Side-chain choices for a nanobody against a bacterial glutaredoxin domain

A cysteine in a loop rich in glycine and proline marks the binding site on this target, a bacterial glutaredoxin domain-containing protein. The binder is a 123-residue nanobody. Every structure and outcome here is a computer prediction, with no laboratory measurement behind it.

Target sequence: MASRARGTGAAGVRSVVVYSGPGCPACGQLKTYLRRHGVAFREVDISRDPHAAEKIARRSGQMAVPQTDINGRLVVGFDRATLDRLLGIQSKGVDS

Starting nanobody: QVQLVESGGGVVQPGRSLRLSCAASGFTFSSTSMGWYRQAPGKQRELVASISSDGGTTNYADSVKGRFTISRDNSKNTMYLQMNSLKPEDTAVYYCARWPIDDRGMMFFGDYWGQGTQVTVSS

Co-folded model of the target and the binder:
């Protein structure tokens, strides 16, 4: 199996942007979860930035928050399984 | 059925005030964030102000900060927009909108609108 010697991977660069709105319960849960696991992020409030709201809606097909942009990949909602995988967060075993 | 009914628009002179109301029914108002949008002729609809479900968090467009105040009375299922020091550039149809919360706690935006109320600021 041939490997590519790129020298940098997604793990070496972490761009995490959380799109949120005022009074959004899942947004609060998501931010608390990321902080608990030491994940730094920028927050964009879509109620103050209609351009950002339009862009995430077009990218994901969802006019909703939260959405999390991880190295250019947009995760809709507080999808813990996907967040853990993309951010390298250790989760509990799933069998039994 | 979800209904949002705006009222309080009218024709006023520059520098005057108007208070808009948005009467809501068909959903749990007290658990829903709300917003006011406006659309002037030939322009895109823009967010004017937003308010969280408990009223504790508000946001305003830069063009209206210091002049407009959003508020809500959850006991009356009503949201308000107090518009002071009105200018000709505030002329628009004003819409209330809700940002419903689903069972995952996600907030949806831009999904539901009232019919709008016309505000005209002119001498």
């Amino acid at each position: 199996m041939a490997s590519r010697a790129r020298g940098t991977g997604a793990a070496g660069v972490r761009s995490v942007v959380v799109y949120s709105g005022p009074g959004c319960p899942a947004c609060g849960q998501l931010k608390t979860y990321l902080r608990r696991h030491g994940v730094a992020f920028r927050e964009v409030d879509i109620s103050r930035d209609p351009h950002a709201a339009e862009k995430i809606a077009r990218r994901s097909g969802q006019m909703a928050v939260p959405q999390t942009d991880i190295n250019g990949r947009l995760v809709v909602g507080f999808d813990r399984a996907t967040l853990d995988r993309l951010l390298g967060i250790q989760s509990k075993g799933v069998d039994s | 059925q979800v209904q949002l009914v705006e009222s309080g628009g009218g024709v006023v002179q520059p520098g005057r005030s108007l208070r808009l109301s948005c009467a809501a029914s068909g959903f749990t108002f007290s658990s829903t964030s709300m917003g006011w949008y406006r659309q002037a002729p030939g322009k895109q609809r823009e967010l004017v102000a937003s308010i969280s479900s408990d009223g504790g968090t508000t946001n305003y467009a830069d063009s209206v900060k210091g002049r407009f105040t959003i508020s809500r009375d959850n006991s009356k299922n009503t949201m308000y927009l107090q518009m002071n020091s009105l200018k000709p550039e505030d002329t628009a149809v004003y819409y209330c909108a809700r940002w419903p919360i689903d069972d995952r706690g996600m907030m949806f935006f831009g999904d539901y609108w009232g019919q709008g109320t016309q505000v005209t600021v002119s001498s």

Numbering is sequential along each chain and follows no antibody scheme. At the start, the nanobody's CDR3 loop lies beside target C24 and makes backbone hydrogen bonds with target A26, M63 and V65. Each mutant is built from, and compared with, the working design, meaning the best so far.

Does S33G/R104L/M106D improve recognition of the target?

Result: No, predicted recognition worsens, and the starting design stays. Binder S33 and R104 only graze the target, while M106 rests on target G77. The mutant cannot be placed reliably, so a penalty for putting charge at that contact is only one possible cause.

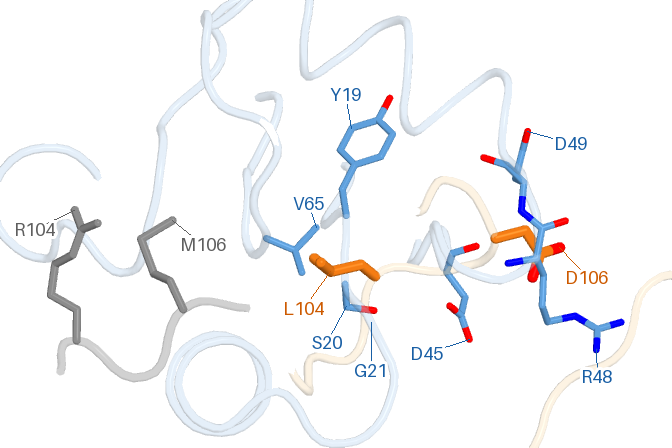
M106D and R104L are overlaid on the earlier pose, with old side chains gray, new ones orange and target residues, including Y19, R48 and V65, blue. Here and below, any dashes link polar atoms that lie close in one sampled model; the text goes by what most predictions agree on, which may be fewer bonds.

Is S33G/R104Y/G105H harmful or helpful?

Result: Very harmful, by prediction, so it is dropped. Binder G105 makes the backbone hydrogen bond with target A26. Glycine may allow a loop shape that histidine resists, but the mutant has no dependable pose and the substitutions cannot be separated.

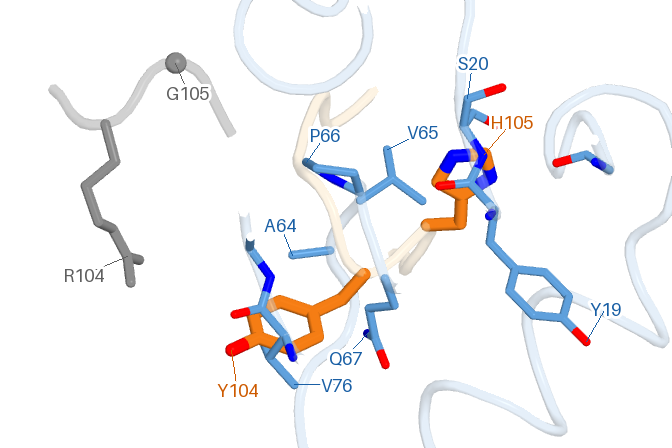
G105H and R104Y are overlaid on the earlier pose with target V65, P66 and G77.

What consequence does G105F/M106I/M107W have for binding?

Result: Predicted binding becomes much weaker, and nothing is kept. Binder M107 nestles against target G21, C24 and V65, with its backbone bonded to that valine. No convincing complex emerges for the mutant, perhaps because the new rings crowd this closely fitted stretch.

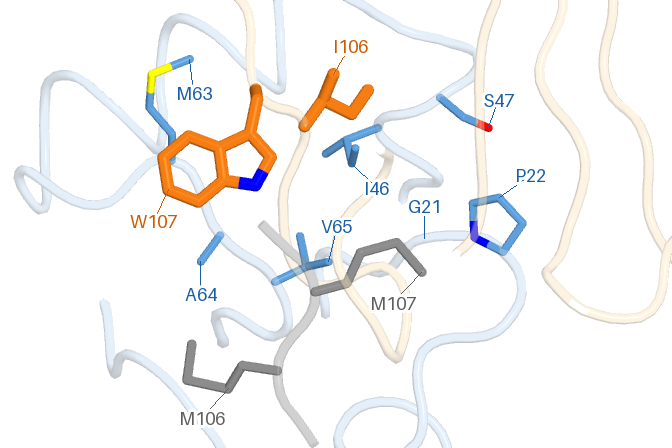
M107W and M106I are overlaid on the earlier pose with target G21, P22 and V65.

In short, what is the expected effect of M107L?

Result: It is expected to enhance binding, and this becomes the working design. Leucine retains methionine's contacts and backbone bond and also reaches target P22. Elsewhere, binder N59 gains packing with target S47, and binder W99 with target I46. A branched, less flexible hydrophobic side chain seems to seat the loop better.

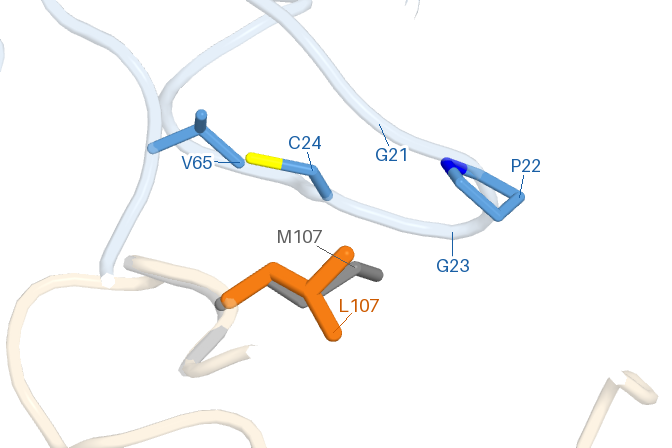
M107L is shown with target G21, P22, C24 and V65.

What impact does T32S/W99F/F109L have on binding strength?

Result: Computed strength decreases sharply, and the mutant is set aside. Binder W99 lies against target P22, I46 and S47, whereas phenylalanine finds no lasting contact. Leucine at 109 keeps target I46 and M63 but releases A53, I56 and A64. Binder position 32 has no steady contact either way. Lost packing is a plausible cause, though no single substitution can be blamed.

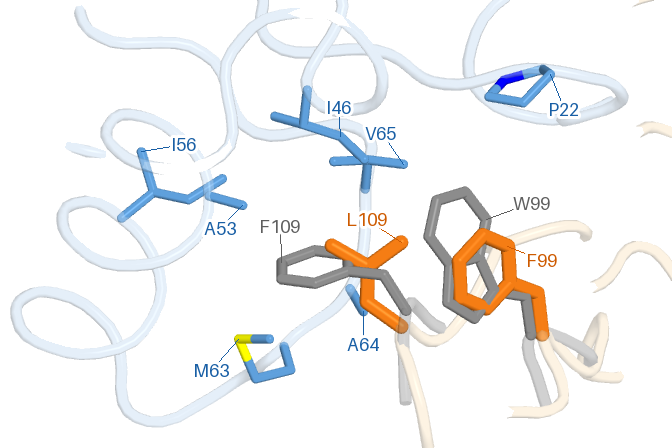
F109L and W99F are shown with target P22, I46 and M63.

Does W99R/G105K/F108Y improve recognition of the target?

Result: No, modelled recognition worsens greatly, so the working design stands. Long, positively charged side chains replace the packing tryptophan and the glycine beside target A26, and the ring on target A64 gains a hydroxyl. Charge may suit this largely nonpolar surface poorly, but there is no reliable pose to check.

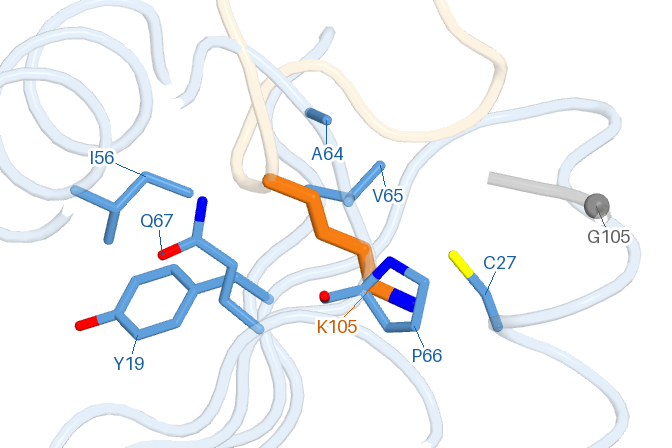
G105K is overlaid on the earlier pose with target C27, V65 and P66.

Is M106F/L107F/F108Y harmful or helpful?

Result: It is predicted to be very harmful and is discarded. In the working design, binder M106 covers target V65, P66 and G77, while binder L107 sits against target C24. Consecutive aromatic rings may be too bulky here, although the mutant's placement is uncertain.

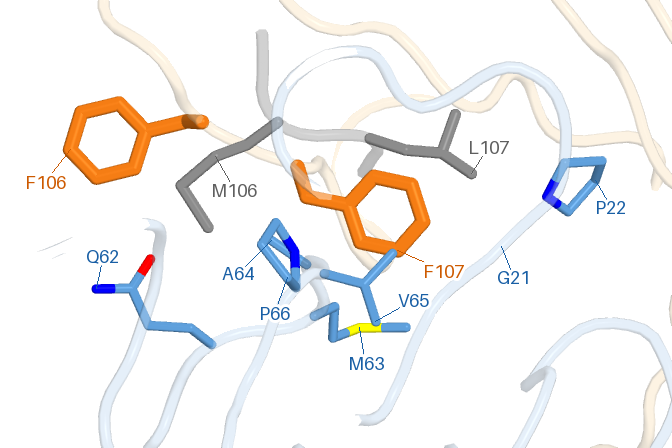
L107F and M106F are overlaid on the earlier pose with target P22, V65 and P66.

What consequence does F109L alone have for binding?

Result: Essentially none; predicted binding is about the same, and F109 stays. Leucine gives up target A53, I56 and A64 but preserves packing with target I46 and M63 and the backbone bond to the latter. The ring's wider reach apparently adds little in this setting.

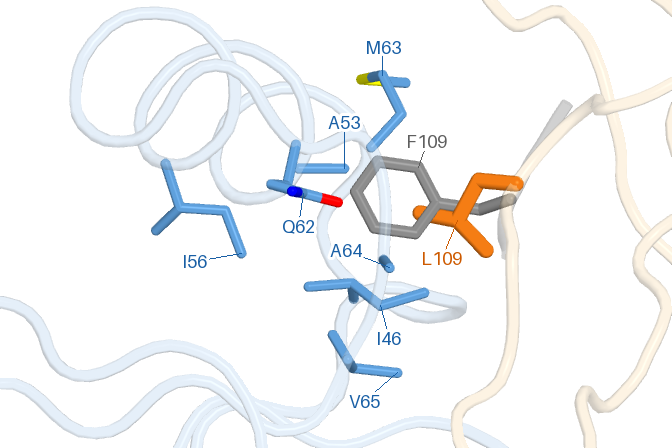
F109L is shown with target I46, A53, I56 and M63.

Briefly, what is the expected effect of M106F/L107E/F108W?

Result: It is expected to diminish binding greatly and is not retained. Glutamate puts a charge where leucine meets target G21, P22, C24 and V65, and both neighbours grow larger. Burying a carboxylate is usually costly, but without a trustworthy pose that explanation remains a guess.

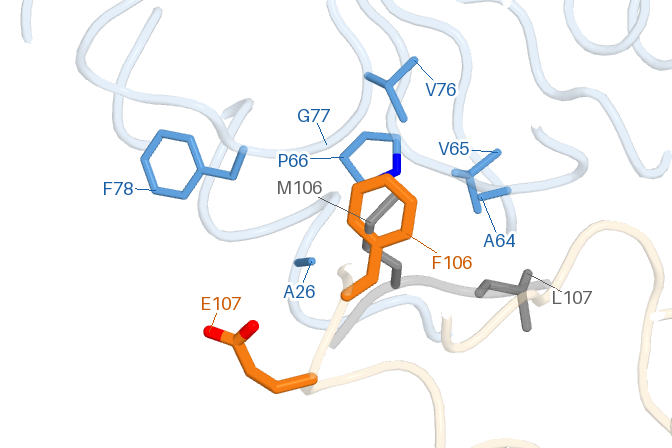
M106F and L107E are shown with target V65, P66 and G77.

How does W99F alone affect binding strength?

Result: Predicted strength decreases, so W99 stays. The smaller ring loses steady contact with target P22, I46 and S47, suggesting that tryptophan's breadth is needed to span them. This may account for part of the larger decline with T32S/W99F/F109L.

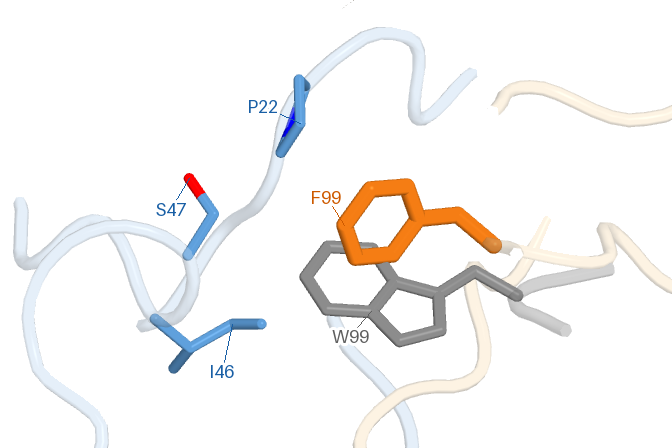
W99F is shown with target P22, I46 and S47.

Does N59E improve recognition of the target?

Result: No, computed recognition worsens, and N59 stays. This CDR2 asparagine touches and hydrogen bonds with target S47 and R48. Glutamate might seem a natural partner for the arginine, yet it holds no steady contact. The shorter, neutral amide probably fits the local geometry better.

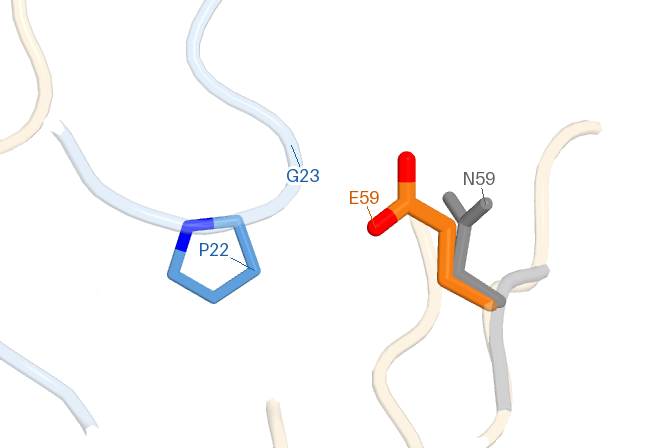
N59E is shown with target P22 and G23, the old binder overlaid on the new pose.

Is L107F alone harmful or helpful?

Result: Very harmful, by prediction, so L107 stays. Leucine fits against target G21, P22, C24 and V65, whereas the phenylalanine mutant has no reliable pose. Both side chains are hydrophobic, so the ring's size or shape is the likely obstacle. This substitution could be enough to explain the decline with M106F/L107F/F108Y.

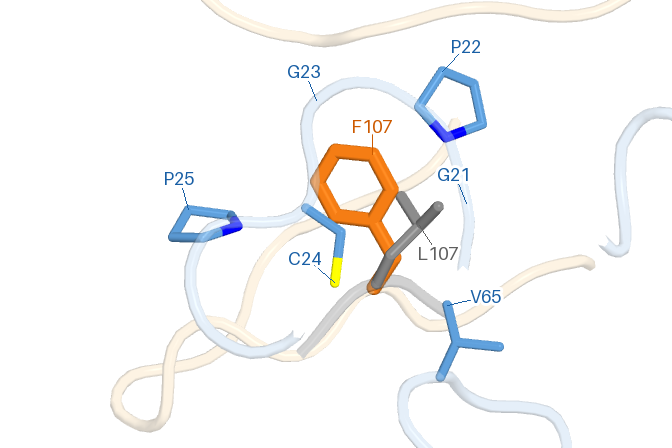
L107F is shown with target G21, P22, C24 and V65.

What consequence does S52T/R104S/F109L have for binding?

Result: Predicted binding becomes much stronger, and all three substitutions enter the working design. In CDR2, T52 meets target P22 where serine had no lasting contact, plausibly through its extra methyl group. Binder S104 only brushes target A26, as arginine did. Binder L109 lies against target I46, A53 and M63 and keeps its backbone bond.

The nanobody's framework also engages further: Q44 meets target H51, and L47 forms a backbone hydrogen bond with target P50. Meanwhile binder M106 leaves target V65 and P66, and binder L107 leaves target P22. The nanobody seems to settle differently. Since F109L alone is neutral, the gain appears to require at least one of its companions.

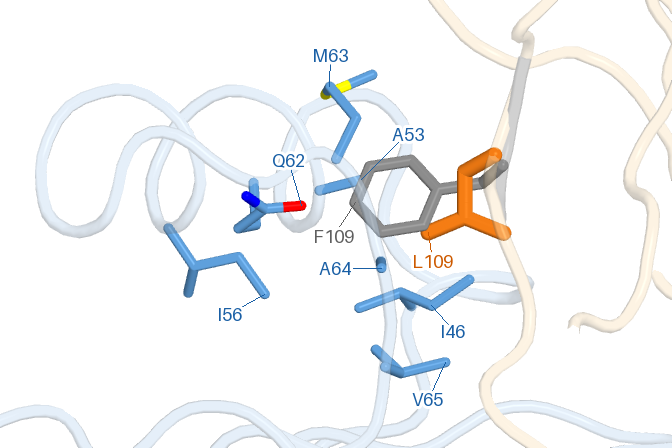
F109L is shown with target I46, A53, I56 and M63.

What is the expected effect of I101R/L107Y/F108L?

Result: It is expected to diminish binding greatly and is dropped. Arginine replaces the isoleucine resting on target P25, tyrosine brings a ring to the position beside target C24, and the side chain on target A64 shrinks. No dependable complex is modelled, so the cause is uncertain, though the decline matches those seen with other rings at binder position 107.

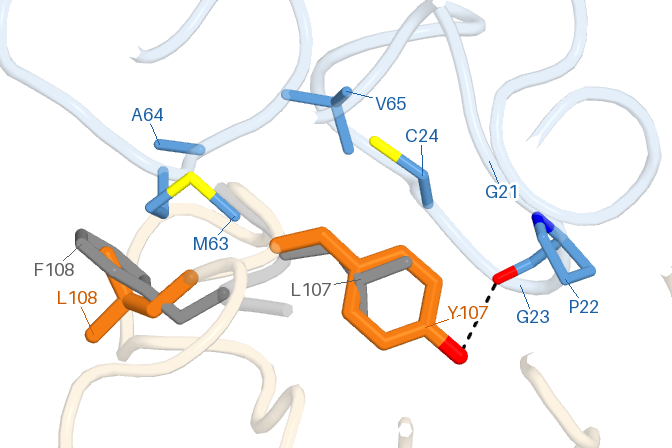
L107Y and F108L are shown with target G21, C24, A64 and V65.

What impact does L109F have on binding strength?

Result: Computed strength decreases sharply, and L109 stays. The restored ring keeps leucine's contacts and adds target A64 and V65, while binder M106 regains target V65 and P66. However, binder Q44 leaves target H51, and binder L47 loses its backbone bond with target P50. Those framework contacts may outweigh the extra packing. The two residues perform alike before S52T/R104S, so the preference for leucine evidently depends on the rest of the binder.

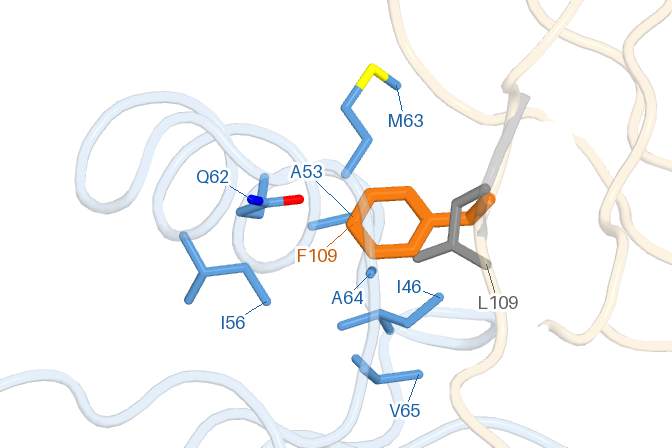
L109F is shown with target I46, A53, M63, A64 and V65.

Does N59S/L107F/F108I improve recognition of the target?

Result: No, predicted recognition worsens greatly, and the working design stands. Binder S59 loses asparagine's hydrogen bond to target S47 and its contact with target R48. Binder F107 keeps target C24 and V65 and the backbone bond but trades target G21 for P22 and G23. Binder I108 only skims target M63 and A64, and binder Q44 leaves target H51. Several of these changes probably contribute.

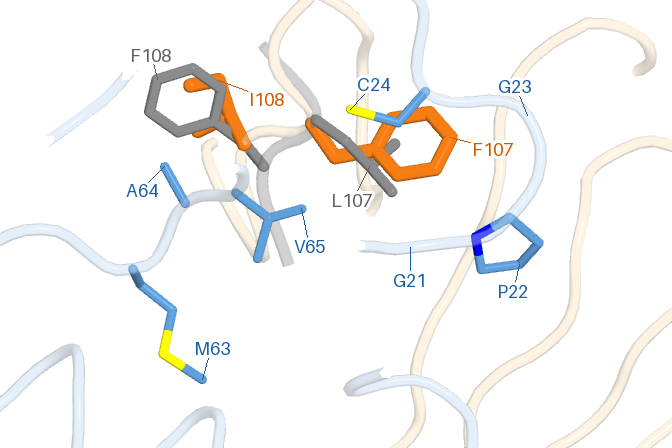
L107F and F108I are shown with target P22, G23, C24, A64 and V65.

The best design overall is the starting nanobody with S52T/R104S/M107L/F109L. It is predicted to bind far better than the start, and its interface is modelled with confidence.

Final nanobody: QVQLVESGGGVVQPGRSLRLSCAASGFTFSSTSMGWYRQAPGKQRELVASITSDGGTTNYADSVKGRFTISRDNSKNTMYLQMNSLKPEDTAVYYCARWPIDDSGMLFLGDYWGQGTQVTVSS

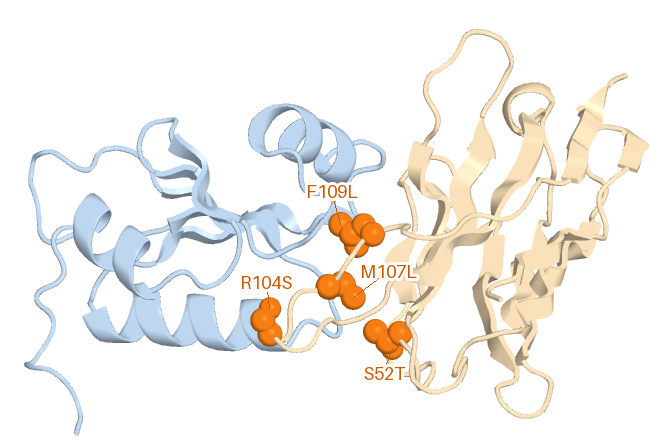
The whole final complex is shown with the target pale blue, the binder pale orange and the side chains of S52T/R104S/M107L/F109L as orange spheres.

What does this target want from a binder?

The predictions favor a largely hydrophobic CDR3 whose backbone at positions 105, 107 and 109 hydrogen bonds with target A26, V65 and M63. They favor leucine at 107 against target G21, C24 and V65, and a broad tryptophan at 99 over target I46 and S47. Leucine is also preferred at 109, against target I46, A53 and M63, when binder T52 and S104 accompany it, a combination that brings the framework onto target P50 and H51. In CDR2, a neutral asparagine at 59 suits target S47 and R48.

The predictions disfavor an aromatic ring at binder position 107, a smaller ring at 99 and glutamate at 59. Binder I101, G105, M106 and F108 also seem best left alone, without added charge or bulk, though they change only alongside other substitutions and their individual roles remain uncertain.